Interviewer: A loop serine on large ribosomal subunit protein uL14 sits against this antibody Fv's CDR-H3. What holds it there? Here are the sequences.

Target: MSKRGRGGASGAKFRISLGLPVGAVMNCADNTGAKNLFVIAVSGIKGRLNRLPSAGVGDMFVASVKKGKPELRKKVLQAVVVRQRKQYRRIDGSSIYFEDNAGVIVNNKGEMKGSAITGPVTKECADLWPRIASNAGSIA

Starting design: VH: QVQLVQSGAEVKKPGASVKVSCKASGYTFTSYQIHWVRQAPGQGLEWMGFIQPGDGITKYNEKFKGKATMTSDTSASTAYMELSSLRSDDTAVYYCARNRVFSKAMAYWGQGTTVTVSS VL: DIVMTQSPSTLSASVGDRVTITCKASQSVSSYLAWYQQKPGKAPKLLISDATTLQSGVPSRFSGSGSGTEFTLTISSLQPDDFATYFCQQQYDKPYTFGQGTKLEIK

Predicted complex (target, then binder):
């Protein structure tokens, strides 16, 4: 790696409504062979007593695979949310929501494990994660 | 096993069009991109673009935008590339290729389709 | 567009030689670089992905190194089957450009 780090998110994230708490299941939008992703923990959020963290578009989270290829179901993985059903407000004042909740598997540097993404990647996710944006077919 | 089988060689006159097919087997067609690569006689390789059959999204190298049209038929597991308004400098071998699961590197290639444009 | 420049354009070598082919990018492509081998009349064959990862079924005498703007393909002991044309390709940003190729010939 000669280029200075794009591991993890770049820049500050605009606050949005979070649609995926710990324990949620979402689609896996990449082509790794994982069908879904289960939220075990949300990265960068320190837990408080009786308060479970939630993830939204552009958040990295710790995941497991409940459905998919056996070799993926045995692992604890990192993933990033690329779409959410829960409506959120954008910085320009508009509101948006998507048809599904979806994430993609990444390494600790924010590089995707898969090579293709099905469906759109949110602008919020693409702005934070350049290697996900590079693999996106469309950005909405 | 992953296999990409392309349609046969074509000879065309300038101004015509041609549609090259790439039939895929041995994997889930909708989970991967199909890339198209051109090689003019005695020349190197040029990336033309890809299609994602799973959602129909295409991306073109700007050089080939308006020249090439990439489509797919998911029921036939077949990708197509149509070249319009053919000129003599469109004479080349055209390959389809599929990326790896864990990179965009093209691990699987069709045998190539030679398109010859001559008056 | 990211321009990929290979050197040399033609390389003459003998069986058993150690051969090095270089590929330079006009801007950083991180490690998103692949190497392909192509024989006349055949489709390219993937040798190395992600700058250093050897494709399954490729002999271990092939190795890749580098990151950023400069990359190297090395054949540690040249075999008769290795006489071919070699291409690098960056996969960092679209269009995913190839180098111009290096023809490896028998001396």
């Amino acid at each position: 790696m000669s280029k200075r780090g794009r591991g993890g998110a770049s820049g500050a994230k605009f606050r949005i409504s979070l649609g995926l708490p710990v324990g949620a299941v979402m689609n896996c939008a990449d082509n790794t062979g994982a069908k879904n992703l289960f939220v075990i923990a949300v990265s960068g959020i320190k837990g408080r007593l009786n308060r479970l963290p939630s993830a939204g578009v552009g958040d990295m989270f710790v995941a497991s695979v409940k459905k998919g290829k056996p070799e993926l179901r045995k692992k604890v993985l990192q993933a990033v949310v690329v779409r959410q059903r829960k409506q959120y407000r954008r910085i320009d004042g508009s509101s948006i929501y998507f048809e599904d909740n979806a994430g993609v598997i990444v390494n600790n540097k924010g590089e995707m494990k898969g090579s293709a993404i099905t469906g759109p990647v949110t602008k919020e996710c693409a702005d934070l994660w350049p290697r996900i944006a590079s693999n996106a077919g469309s950005i909405a | 096993q992953v296999q990409l089988v392309q349609s046969g060689a074509e000879v065309k006159k300038p101004g015509a069009s041609v549609k090259v097919s790439c039939k895929a087997s041995g994997y889930t067609f909708t989970s991967y991109q199909i890339h198209w690569v051109r090689q003019a006689p005695g020349q190197g390789l040029e990336w033309m673009g890809f299609i994602q059959p799973g959602d129909g999204i295409t991306k073109y190298n700007e050089k080939f935008k308006g020249k090439a049209t990439m489509t797919s038929d998911t029921s036939a597991s077949t990708a197509y590339m149509e070249l319009s308004s053919l000129r003599s400098d469109d004479t080349a071998v055209y390959y389809c290729a599929r990326n790896r699961v864990f990179s965009k590197a093209m691990a699987y290639w069709g045998q190539g389709t030679t398109v010859t444009v001559s008056s | 567009d990211i321009v990929m420049t290979q050197s040399p354009s033609t390389l003459s070598a003998s069986v058993g030689d150690r051969v090095t082919i270089t590929c330079k990018a006009s801007q950083s492509v991180s490690s998103y670089l692949a190497w392909y081998q192509q024989k006349p009349g055949k489709a390219p064959k993937l040798l190395i992905s992600d700058a250093t990862t050897l494709q399954s079924g490729v002999p271990s005498r092939f190795s890749g190194s580098g990151s950023g703007t400069e990359f190297t393909l090395t054949i540690s002991s040249l075999q008769p089957d290795d006489f071919a044309t070699y291409f690098c390709q960056q996969q960092y940003d679209k269009p995913y450009t190839f180098g111009q190729g290096t023809k490896l010939e028998i001396k």

Designer: That serine, target S115, hydrogen-bonds with HC N99, R100, V101, S103 and K104, largely through backbone atoms. HC and LC denote the binder's heavy and light chains, each numbered sequentially. All structures and outcomes here are computed predictions, untested by experiment.

Interviewer: The start is our incumbent, the best design so far. How does HC V101D/F102D with LC K94N compare?

Designer: It ranks lower. In the incumbent, HC V101 bonds to target S115, HC F102 rests against target T32 and K113, and LC K94 bonds to target S134's backbone. The variant cannot be placed reliably, so its contacts are unknown.

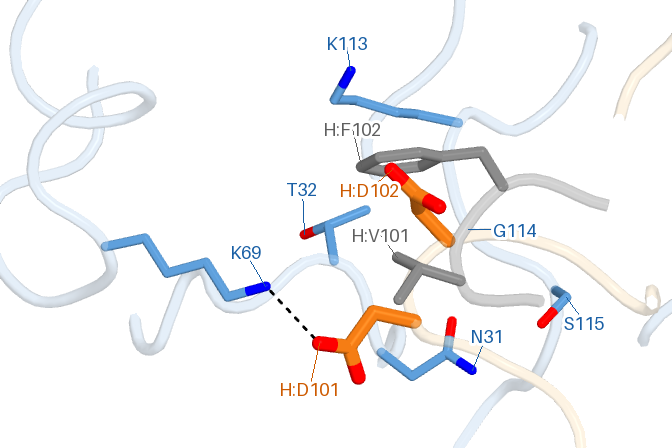
HC V101D/F102D near target T32, K113 and S115, with old side chains gray, new ones orange and target residues blue. In every panel, a dashed line is a polar contact in that particular model; the text follows the consensus of the predictions, so the two can differ.

Interviewer: And HC V101D alone?

Designer: The predicted effect is negative. No dependable pose emerges, but aspartate may put its charge uncomfortably near the backbone carbonyls of target N31 and T32.

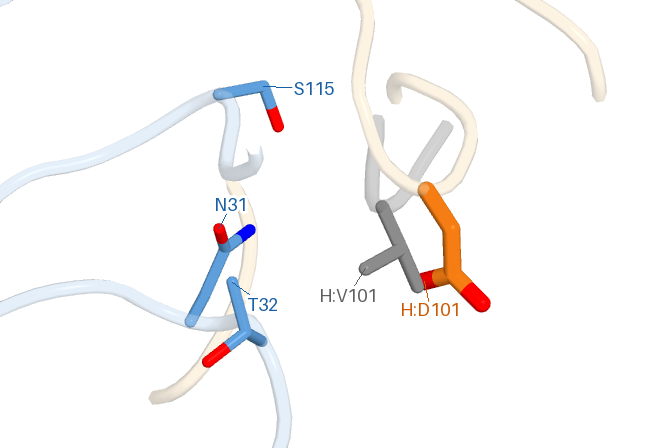
HC V101D, overlaid on the incumbent's pose, near target N31, T32 and S115.

Interviewer: What about HC S31N/D55Q/V101Y?

Designer: That ranks lower. HC S31 originally bonds to target N31, and HC D55 to target G119's backbone. Tyrosine might crowd the space beside target S115, but the new arrangement is uncertain and no mutation is isolated.

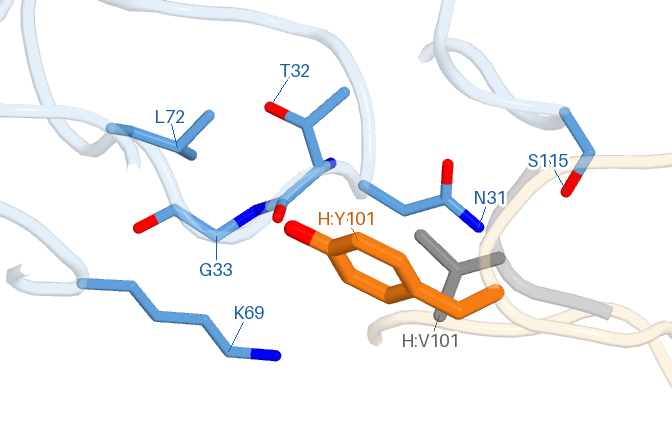
HC V101Y, overlaid on the incumbent's pose, near target N31, T32, K69 and S115.

Interviewer: How does HC S31F/Q52F/F102Q fare?

Designer: It is predicted to destabilize the complex, leaving no trustworthy pose. Phenylalanine cannot reproduce HC Q52's hydrogen bond to target I117's backbone, and glutamine lacks HC F102's ring for packing. Any of the mutations could contribute.

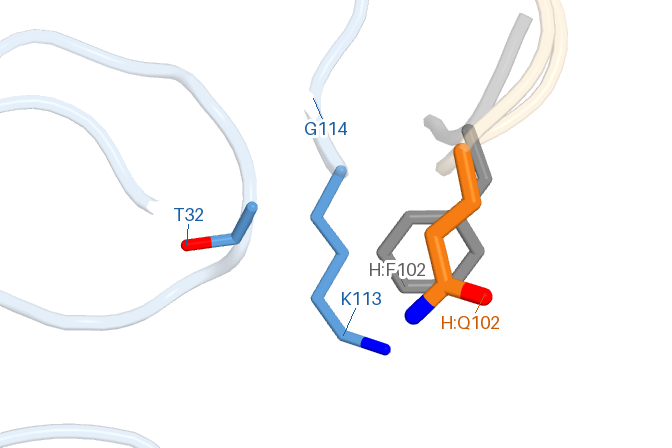
HC F102Q, overlaid on the incumbent's pose, near target T32, K113 and G114.

Interviewer: And HC G54K/R100D/F102P?

Designer: The modelled interface deteriorates, and its geometry is unresolved. HC G54 had no steady contact, though glycine may help CDR-H2 turn. The charge reversal and proline could disturb the CDR-H3 backbone that holds target S115.

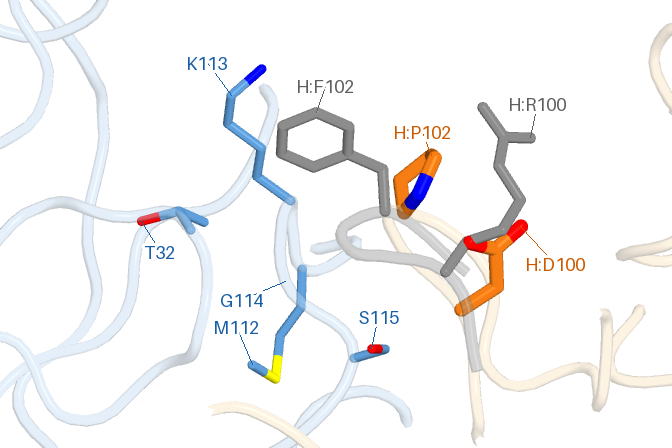
HC R100D/F102P near target T32, K113 and S115.

Interviewer: What does HC K104L do?

Designer: It ranks lower. The lysine bonds to target N135 and the backbone of S115, which leucine's side chain cannot do. That is a plausible cause, though the variant's placement is unclear.

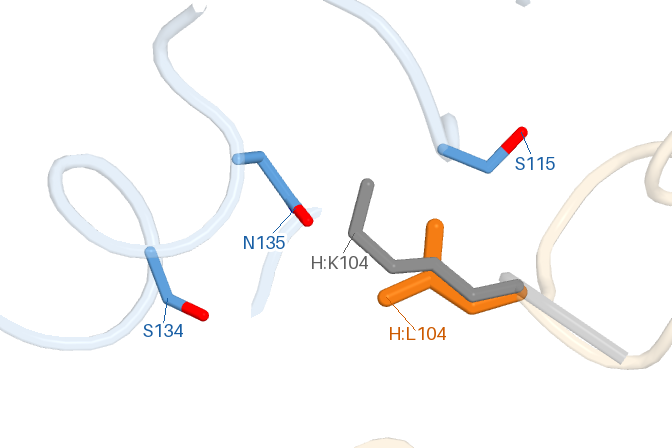
HC K104L, overlaid on the incumbent's pose, near target S115, S134 and N135.

Interviewer: What of the trial combining HC R100T/S103T with LC Y32Q?

Designer: Its predicted effect is negative. Both HC positions held target S115 through their backbones, while LC Y32 bonded to target E111 and lay against R131. Losing that ring may matter, but without a reliable pose the cause stays open.

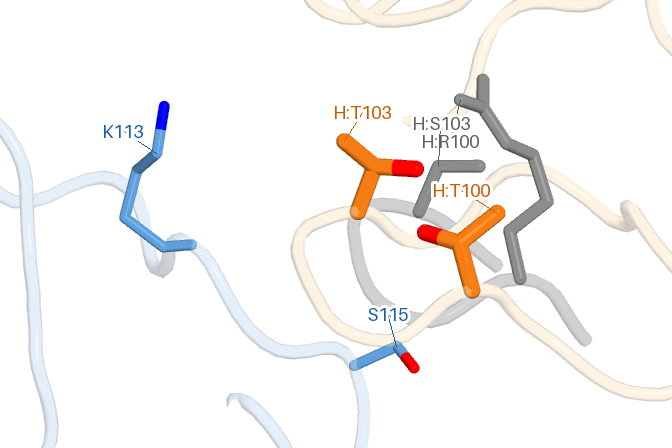
HC R100T/S103T near target K113 and S115.

Interviewer: And LC K94N by itself?

Designer: It ranks lower, so the start remains the incumbent. Asparagine is neutral and perhaps too short to reach target S134's backbone from CDR-L3; its actual contacts are undetermined.

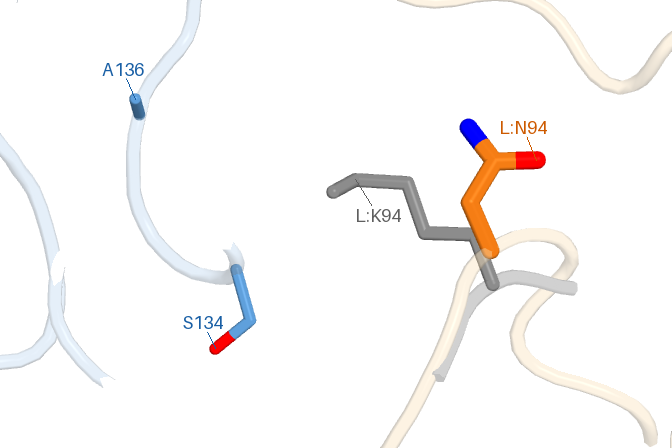
LC K94N near target S134 and A136.

Interviewer: What happens with HC Q33R?

Designer: The modelled interface improves, and this becomes the incumbent. Glutamine in CDR-H1 only grazed target S115 and A116. Arginine lies against A116 and bonds to target N135's backbone, probably helped by its reach and hydrogen-bond donors. That apparently outweighs HC K104 losing its bond to target S115 and sitting near the like charge of target R131.

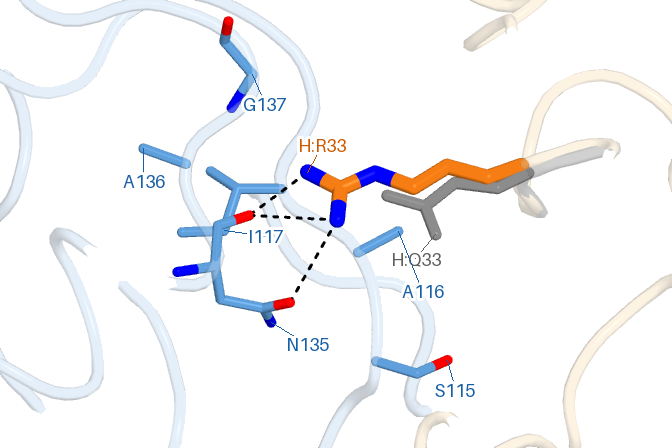
HC Q33R near target S115, A116 and N135.

Interviewer: On that background, how does HC S31G/Y32F/D55Q do?

Designer: It ranks far lower, with no credible pose. HC Y32 only brushed target N31. Glycine may loosen the CDR-H1 backbone that bonds to that residue, or glutamine may miss HC D55's bond to target G119.

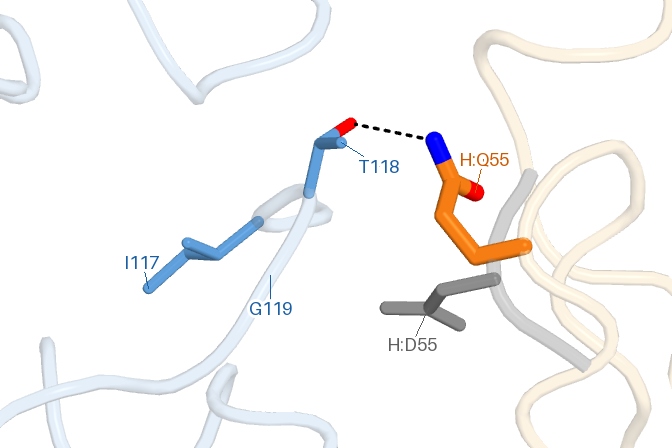
HC D55Q near target I117, T118 and G119.

Interviewer: And HC V101Q with LC K94R?

Designer: The pair is predicted to stabilize the complex greatly, and both are carried forward. HC Q101 keeps the bonds to target S115 and adds others to the backbone of target N31 and T32. LC R94 retains target S134 and also reaches A136's backbone. Both side chains seem suited to donating hydrogen bonds to exposed carbonyls, but their contributions cannot be separated.

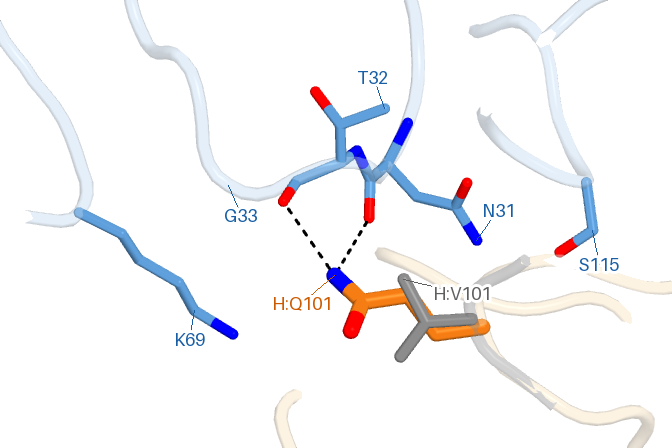
HC V101Q near target N31, T32 and S115.

Interviewer: What about HC S31D/Y32F/R100L?

Designer: It ranks higher and becomes the incumbent. The contacts do not explain why: HC D31 and L100 keep their backbone bonds to target N31 and S115 respectively, and HC F32 still only skims target N31.

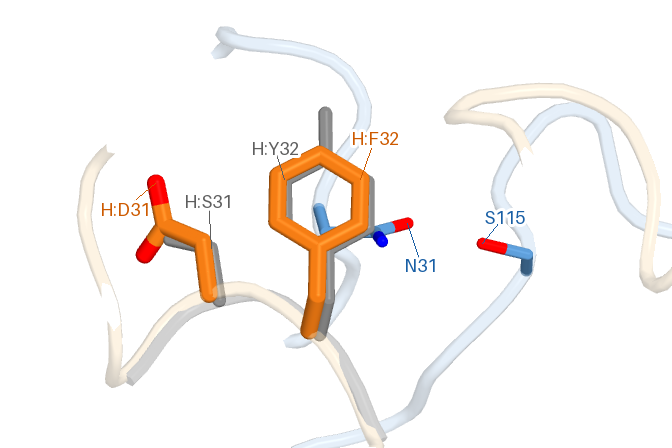
HC S31D/Y32F near target N31 and S115.

Interviewer: How does HC Q101D compare?

Designer: The modelled interface deteriorates sharply. Glutamine's hydrogen bonds give way to glancing contact with target N31, K69 and S115, and HC L100 loses its bond to S115 too. Aspartate is shorter and its side chain lacks a donor, which may explain why it trails glutamine. Its charge may explain why it also trailed valine.

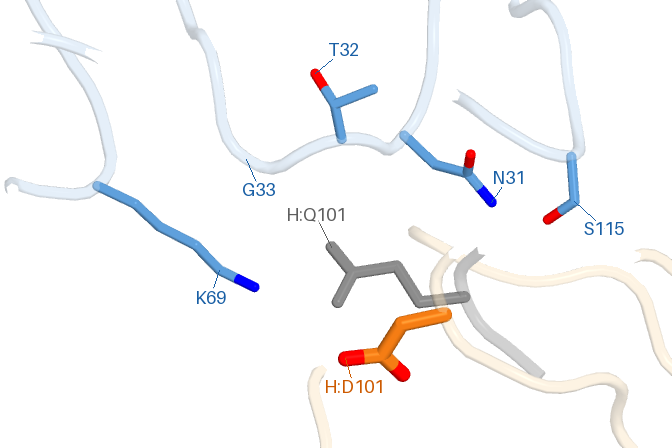
HC Q101D near target N31, T32, K69 and S115.

Interviewer: And HC F102D with LC R94Y?

Designer: The predicted effect is strongly negative. HC D102 gives up the ring's packing, scarcely reaching target K113. LC Y94 leans on target S134 and bonds to the backbone of N135 and A136. Packing appears elsewhere, but HC K59 loses its bond to target G137, and LC D93 loses a salt bridge to target R131 and a bond to S134. The added packing apparently cannot compensate, though neither mutation is tested alone.

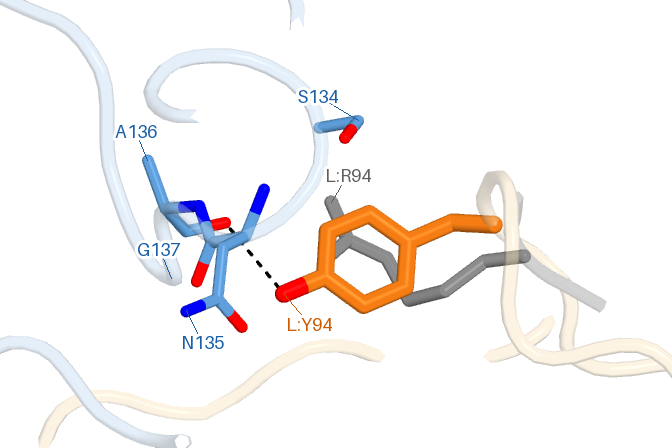
LC R94Y near target S134, N135, A136 and G137.

Interviewer: Which design ranks highest overall?

Designer: The one carrying HC S31D/Y32F/Q33R/R100L/V101Q and LC K94R. It ranks far higher than the start, and its interface is confidently predicted.

Final design: VH: QVQLVQSGAEVKKPGASVKVSCKASGYTFTDFRIHWVRQAPGQGLEWMGFIQPGDGITKYNEKFKGKATMTSDTSASTAYMELSSLRSDDTAVYYCARNLQFSKAMAYWGQGTTVTVSS VL: DIVMTQSPSTLSASVGDRVTITCKASQSVSSYLAWYQQKPGKAPKLLISDATTLQSGVPSRFSGSGSGTEFTLTISSLQPDDFATYFCQQQYDRPYTFGQGTKLEIK

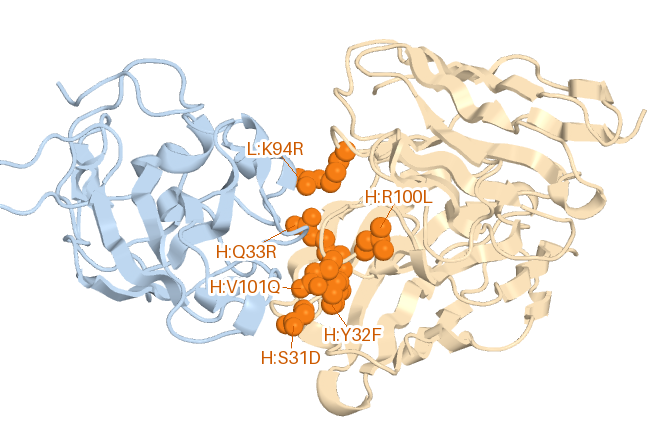
The final complex, with the target pale blue, the binder pale orange and side chains differing from the start as orange spheres.

Interviewer: So what does this target want from a binder?

Designer: The predictions favor long hydrogen-bond donors that reach its exposed backbone: arginine at HC 33 and, judged as a pair, glutamine at HC 101 and arginine at LC 94. Around them, the preferred design holds target S115 with HC N99 and the CDR-H3 backbone, keeps aromatic packing at HC 102, retains polar HC Q52, D55 and K59, and meets target R131 with LC Y92 and D93. HC 31 and 100 bond through their backbones and accept some side-chain changes.

The predictions disfavor aspartate at HC 101, asparagine at LC 94 and, at least in the starting design, leucine at HC 104. Replacing HC F102 or D55 also looks risky, although that evidence comes only from combined mutations.